# Side chains of a minibinder against a DUF1492 domain-containing protein

Target, a DUF1492 domain-containing protein: MGRNQTKADMLLKELKAIKTNTIELEKDIEATRGSVLSSPQWNDMKVSGGIKQSQTDKNVAIIDRCDTQIEQIQKNLKRKSEILKMIYQLEDKEHQNVLLAGYVNCETFDDACDSLKMSKAKYFTIKRKAIEKLNILI

Starting binder: SRARRRARAAAEAMPPADLVDYADEAAEELENGLVSEANRQTQKGILSVLAERIEEVMRRLPPEETEELARARDRLRRLQ

Here is the predicted structure of the unmutated complex.
Amino acid sequence: MGRNQTKADMLLKELKAIKTNTIELEKDIEATRGSVLSSPQWNDMKVSGGIKQSQTDKNVAIIDRCDTQIEQIQKNLKRKSEILKMIYQLEDKEHQNVLLAGYVNCETFDDACDSLKMSKAKYFTIKRKAIEKLNILI
Amino acid sequence: SRARRRARAAAEAMPPADLVDYADEAAEELENGLVSEANRQTQKGILSVLAERIEEVMRRLPPEETEELARARDRLRRLQ
Repeated sequence: MGRNQTKADMLLKELKAIKTNTIELEKDIEATRGSVLSSPQWNDMKVSGGIKQSQTDKNVAIIDRCDTQIEQIQKNLKRKSEILKMIYQLEDKEHQNVLLAGYVNCETFDDACDSLKMSKAKYFTIKRKAIEKLNILI
Repeated sequence: SRARRRARAAAEAMPPADLVDYADEAAEELENGLVSEANRQTQKGILSVLAERIEEVMRRLPPEETEELARARDRLRRLQ
């Protein structure tokens, strides 16, 4: 029987999505920063000419996009911390460990089960209980 | 493969509700881009095994008890 999506289910899906989104933002910034650093860039306020103005405009736009992406990463990290604090409020350490393995530390639930040295049947049973408890707290 | 054999063994030990949760989790991982490119074919193999097991379970249940199993199976098949 499939479970209706609860507040805890949505929160945990958000946590997992934050990981992927943050990694992609970091990759985009790294590639963009490399491009800007390898280009001659001057903060000369007296630079004129169409081609130089166009390159300066491109550099400013790139820097502004990177700043926006960095801001988003900072928001992602703050939100991740808020969600982790909620998970850490669970009384049962096994519940915490199952949620952390499934939504934070491992890419797949197979890896999570291997990491926890736990059967898949036990993993889903504990996960279901952990989500129920988490939903009560939030 | 070893991954497919492990998935079948695990799925055979599961009641229908847990099997649906397993299938949904595996599908969501693929849908949301959470599986690395290197692991995508292995994951699709697992989805195939889960769909086969779901059909086996559905054949043993009354039709009115199979709605969620069918939904999960259809989700797995769309990701093949």

All structures and binding effects here are computed predictions, not measurements.

## The binder's helices and connecting loops

The first candidate swaps E to D at position 68 and L to P at position 69, in helix 4 of a starting binder that has no reliable placement on the target. Is it predicted to gain or lose affinity?

Likely neither, so the starting design remains the parent, the design on which new swaps are made. Proline tends to break helices, but with neither design reliably placed, there are no contacts to interpret.

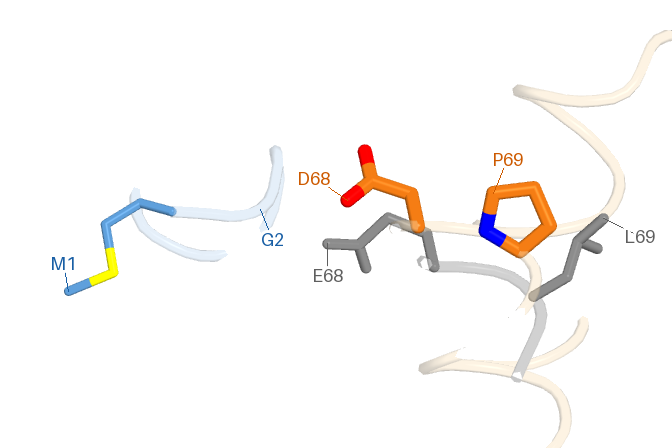
E to D at position 68 and L to P at position 69, with old side chains gray, new ones orange, and target M1 and G2 blue. The close-ups each come from a single predicted structure, whose polar contacts are dashed; only those that persist from model to model count as bonds in the text.

Next come E to Q at position 29, in helix 2, and S to T at position 36, in a loop, neither with established contacts. Are they expected to harm binding?

No, they are likely beneficial, and this candidate becomes the parent. Binder Q29 rests against target T108 and F109, hydrogen bonding to the F109 backbone and to D110, while binder T36 makes no lasting contact. Removing a negative charge beside target D110 may help, though neither swap is tested alone.

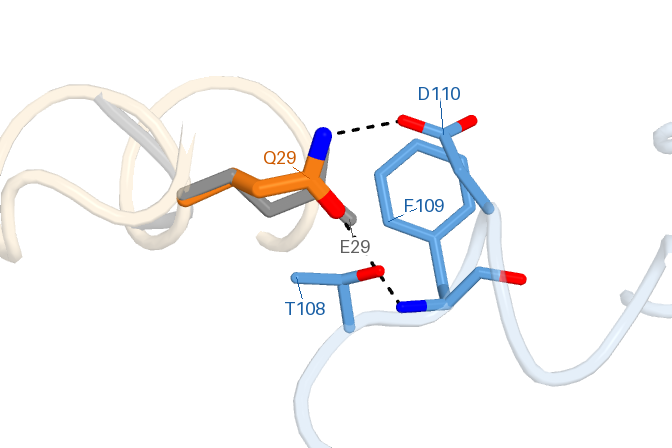
E to Q at position 29, with target T108, F109 and D110.

Binder A10, in helix 1, grazes target A121, while binder R71, in helix 4, has no regular partner. With A to K at position 10 and R to I at position 71, does predicted binding go down?

Yes, it drops sharply, and the binder loses its defined placement. The new lysine might be repelled by target K120, but the isoleucine could also contribute.

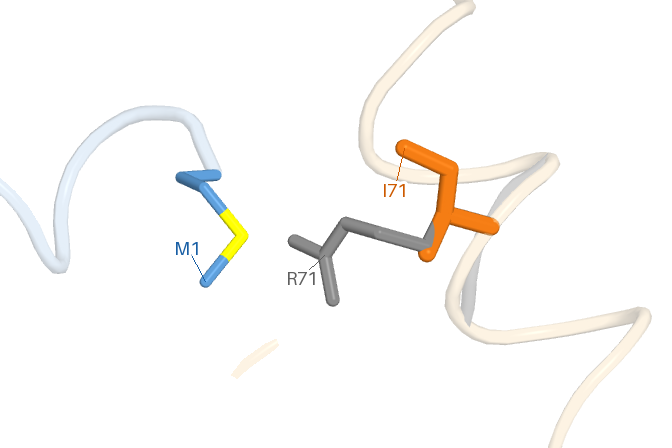
R to I at position 71, with target M1.

Binder M14, in a loop, lies against target K120 and A121. Binder E25, in helix 2, touches target F109 and F124 and forms a salt bridge with K127. With M to T at position 14 and E to R at position 25, is predicted affinity likely to rise or fall?

It is predicted to fall greatly, and no dependable complex emerges. Threonine lacks methionine's reach, and arginine puts a positive charge beside target K127; either could be responsible.

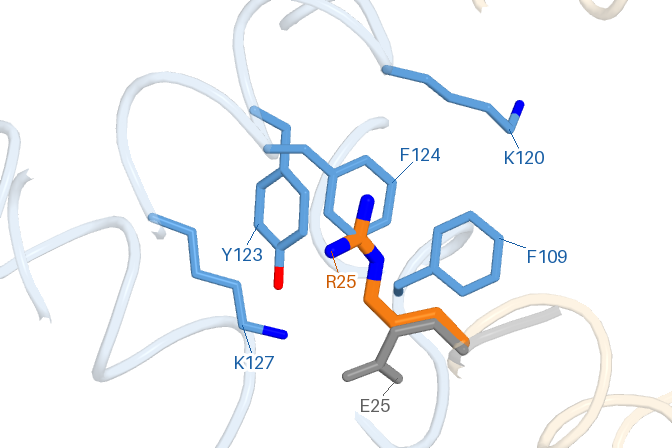
E to R at position 25, with target F109, F124 and K127.

The backbone of binder A17, in helix 2, hydrogen bonds to target R3, which binder E68 brushes. Are A to G at position 17 and E to R at position 68 predicted to be harmful?

Yes, likely very harmful, leaving the binder's position uncertain. Glycine may loosen helix 2, and the new arginine may repel target R3.

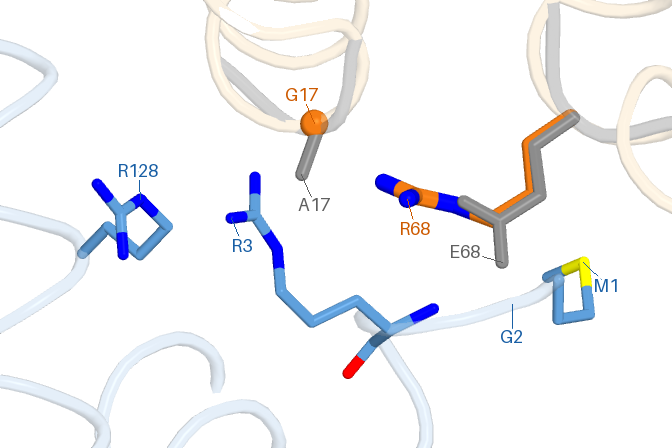
E to R at position 68 and A to G at position 17, with target M1, G2, R3 and R128.

## Around target F109, D110 and K120

Binder Q43, in helix 3, only just reaches target D110. If we swap Q to R at position 43, does predicted binding go down?

No, it rises greatly, and this candidate becomes the parent. Binder R43 forms a salt bridge with target D110, and binder D21 gains one with target R3. This lone swap earns the credit, probably because a long, positive side chain suits the exposed acid.

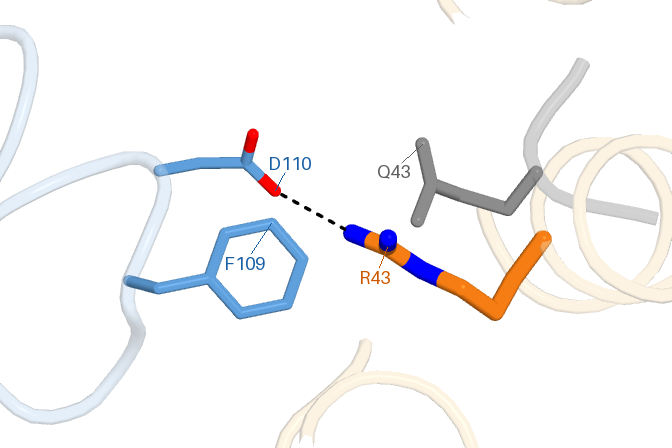
Q to R at position 43, with target F109 and D110.

Binder A10 now sits against target K120, and binder E68 against target M1 and G2. Is a candidate with A to W at position 10 and E to S at position 68 expected to gain or lose affinity?

It is expected to lose affinity. Neither new residue keeps a stable contact. Tryptophan may be too bulky for alanine's place, although serine's share cannot be separated.

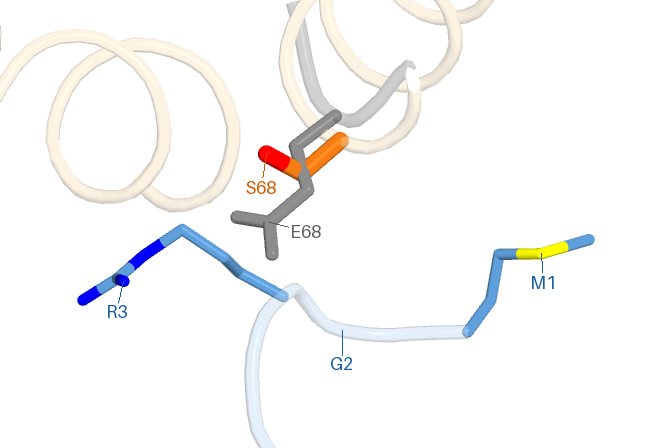
E to S at position 68, with target M1, G2 and R3.

Binder Q29 touches target T108 and F109 and hydrogen bonds to the latter's backbone. Is Q to M at position 29 predicted to harm binding?

Yes, likely severely, and the binder no longer docks convincingly. Methionine is similar in size but nonpolar, which suggests that this spot prefers a neutral, polar amide.

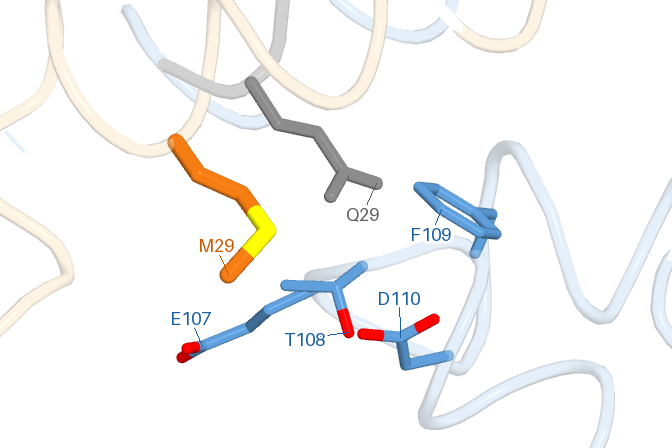
Q to M at position 29, with target E107, T108, F109 and D110.

In helix 2, binder D18 touches target F124, hydrogen bonds to T125 and pairs with R128. Binder Y22 lies against target F109, K120 and F124. With D to K at position 18 and Y to M at position 22, does predicted binding fall?

Yes, steeply, and no clear placement remains. Plausibly, lysine repels target R128 while methionine fits the target's phenylalanines less well than an aromatic ring.

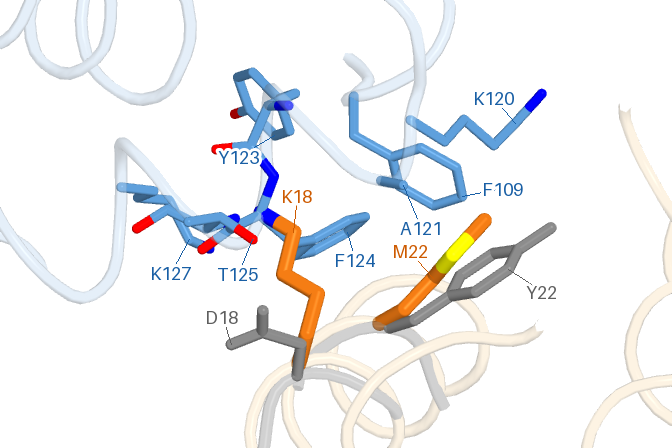
Y to M at position 22 and D to K at position 18, with target F109, K120, F124 and T125.

Binder A26, in helix 2, touches target F109, beside binder Q29 on target T108 and F109. With A to W at position 26 and Q to N at position 29, is the candidate predicted to gain or lose affinity?

Likely neither, and the parent stays. Binder W26 still meets target F109, while binder N29 keeps only target T108. Binder R43 loses its salt bridge to target D110 as binder D21 gains one to target K127, so the changes may offset each other.

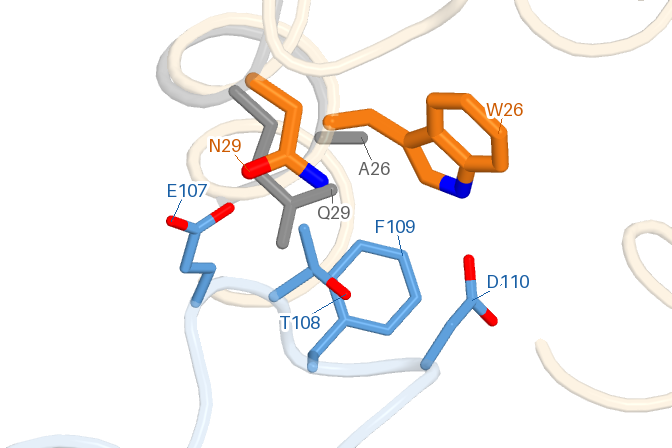
Q to N at position 29 and A to W at position 26, with target T108, F109 and D110.

Binder M14 contacts target K120 and A121, and binder E25 reaches target F109, F124 and K127. Are M to A at position 14 and E to D at position 25 expected to be harmful?

Yes, likely very harmful, with no trustworthy complex. Both swaps shorten a side chain without changing its charge, so reach appears to matter at one or both positions.

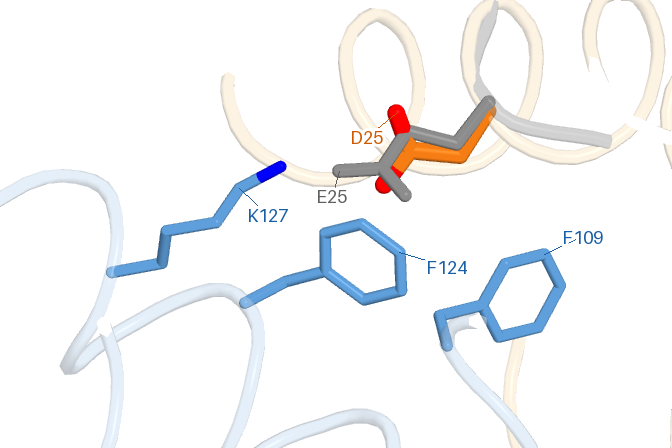
E to D at position 25, with target F109, F124 and K127.

Binder A10 and A26 rest on target K120 and F109, respectively. If we swap A to M at position 10 and A to G at position 26, does predicted binding go down?

Yes, by a wide margin, and the placement becomes unreliable. Glycine may weaken helix 2 and its packing, or methionine may crowd target K120.

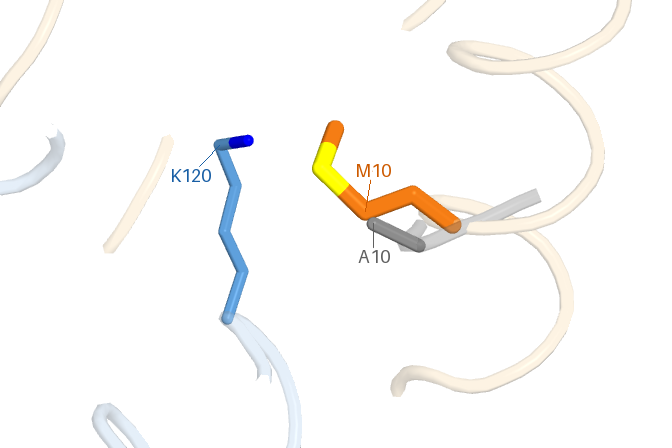
A to M at position 10, with target K120.

## The rim of the interface and the target helix bearing F124

Binder L34, in a loop, skims target E107 and T108, and binder E67, in helix 4, skims target M1. Is a candidate with L to W at position 34 and E to D at position 67 expected to gain or lose affinity?

It is expected to lose a great deal. Binder W34 meets target K13 and K16, outside the parent's site, binder D67 has no steady partner, and binder A10 leaves target K120. The binder may have shifted into a poorer arrangement.

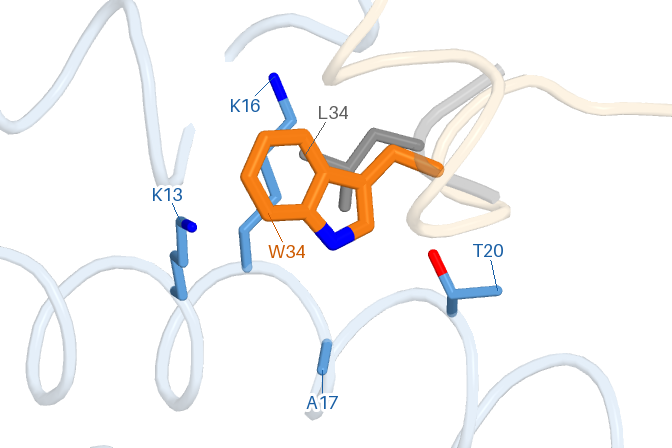
L to W at position 34, with target K13, K16, A17 and T20.

Binder A17 now grazes target R128, while binder T36 has no consistent contact. Are A to V at position 17 and T to S at position 36 predicted to harm binding?

No, they are likely beneficial, and both pass into the new parent. Binder V17 packs against target R128 and binder D21 gains a salt bridge to target K127, although binder Q29 loses its hydrogen bond to target F109. Valine may better cover the arginine's nonpolar stem, but the restored serine could also matter.

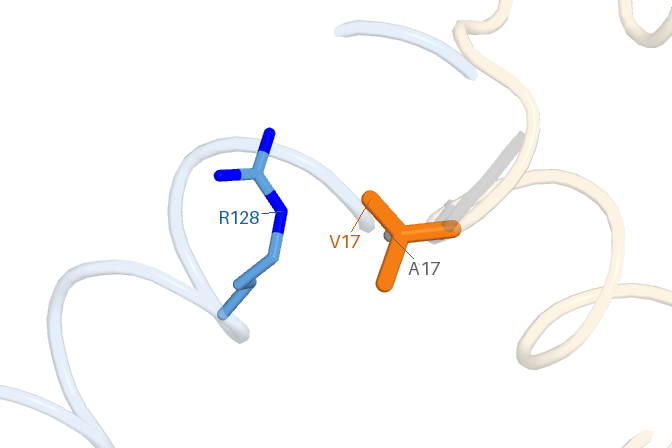
A to V at position 17, with target R128.

Binder A13, in helix 1, lightly touches target A121, as binder R71 does target M1. With A to G at position 13 and R to K at position 71, does predicted binding go down?

Yes, it drops sharply. Neither new residue holds a contact, and binder M14 comes away from target K120. Such faint original contacts hardly explain the loss, though glycine might unsettle the neighboring loop.

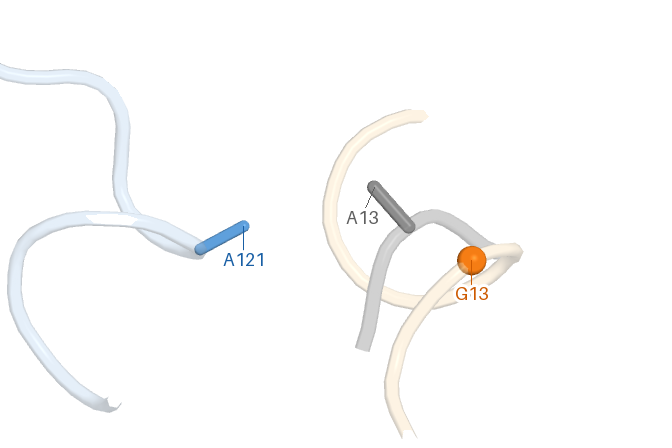
A to G at position 13, with target A121.

Binder E68 lies against target M1 and G2. With E to N at position 68, is predicted affinity likely to rise or fall?

Likely neither; predicted affinity roughly holds, and the parent is kept. Binder N68 touches only target G2, and binder D21 loses its bridge to target K127. A negative charge at position 68 seems dispensable.

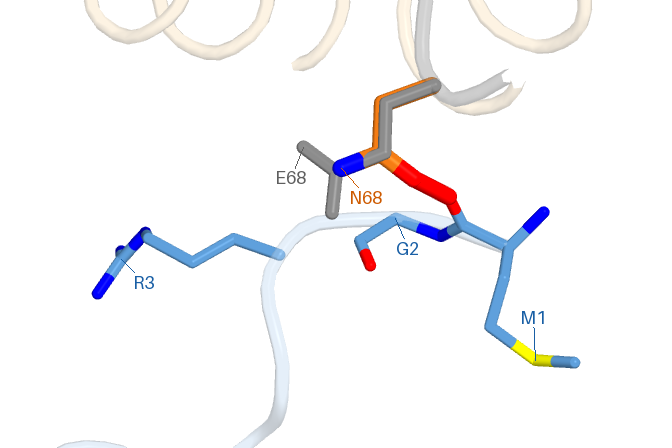
E to N at position 68, with target M1, G2 and R3.

With binder A10 on target K120 and binder E68 on target M1 and G2, are A to E at position 10 and E to A at position 68 expected to be harmful?

No, they are likely neutral, and the parent stays. Binder E10 contacts target S119 and K120 and hydrogen bonds to the backbones of K120 and A121, while binder V17 picks up target R3. These gains may be offset, since binder A68 only brushes target G2 and binder D21 loses its bridge to target K127.

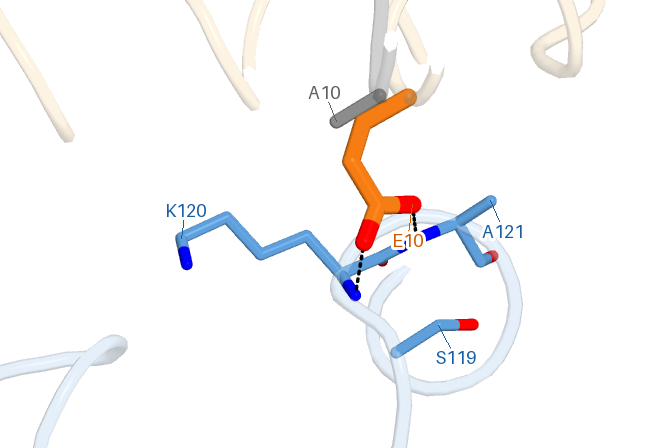
A to E at position 10, with target S119, K120 and A121.

Binder M14 covers target K120, A121 and F124, while binder D18 engages target F124, T125 and R128. If we swap M to W at position 14 and D to A at position 18, does predicted binding fall?

Yes, it falls far. Binder W14 keeps methionine's partners, but binder A18 retains only target F124. Binder D21 switches from target K127 to R128, and binder A10 and E68 lose target K120 and G2, respectively. Both the missing acid and tryptophan's bulk are plausible causes.

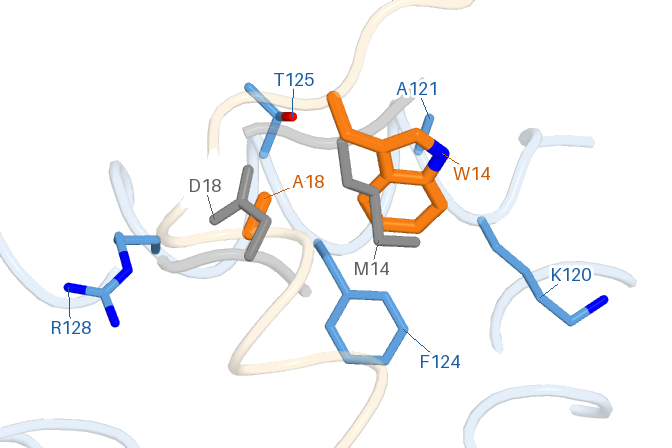
M to W at position 14 and D to A at position 18, with target K120, A121, F124, T125 and R128.

## The whole interface

The best design carries A to V at position 17, E to Q at position 29 and Q to R at position 43. Its interface is confidently modelled, and it is predicted to bind far better than the start.

Its sequence: SRARRRARAAAEAMPPVDLVDYADEAAEQLENGLVSEANRQTRKGILSVLAERIEEVMRRLPPEETEELARARDRLRRLQ

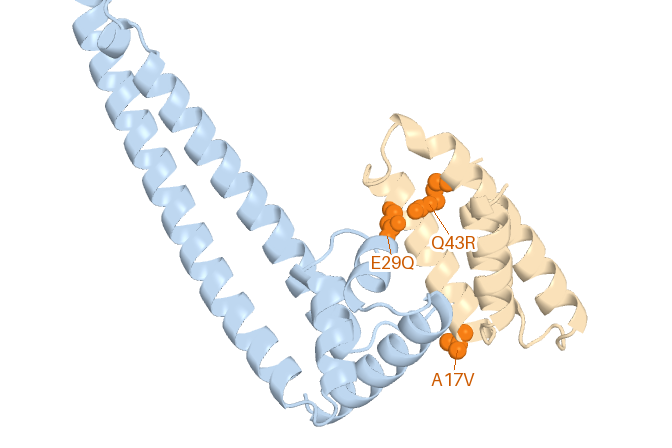
The final complex, with the target pale blue, the binder pale orange and side chains that differ from the start as orange spheres.

The predictions favor a binder whose helix 2 covers target F109 and F124, using its aromatic Y22 and neighboring A26, supported by the long, nonpolar M14 in the preceding loop. They favor acids at binder positions 18, 21 and 25, facing target R128, R3 and K127, although these roles rest on contacts and paired swaps. A compact nonpolar residue at binder position 17 appears to suit target R128.

The clearest predicted preferences, each backed by a lone swap, are arginine at binder position 43 for target D110 and a neutral amide at binder position 29 beside target T108 and F109. Binder position 68 is more forgiving, and position 10 accommodates alanine or, in one pairing, glutamate.

The predictions disfavor methionine at binder position 29. With the caution that paired swaps require, they also argue against positive or shortened side chains at 18 and 25, replacing methionine at 14, glycine at 13, 17 or 26, tryptophan at 34, and lysine, methionine or tryptophan at 10.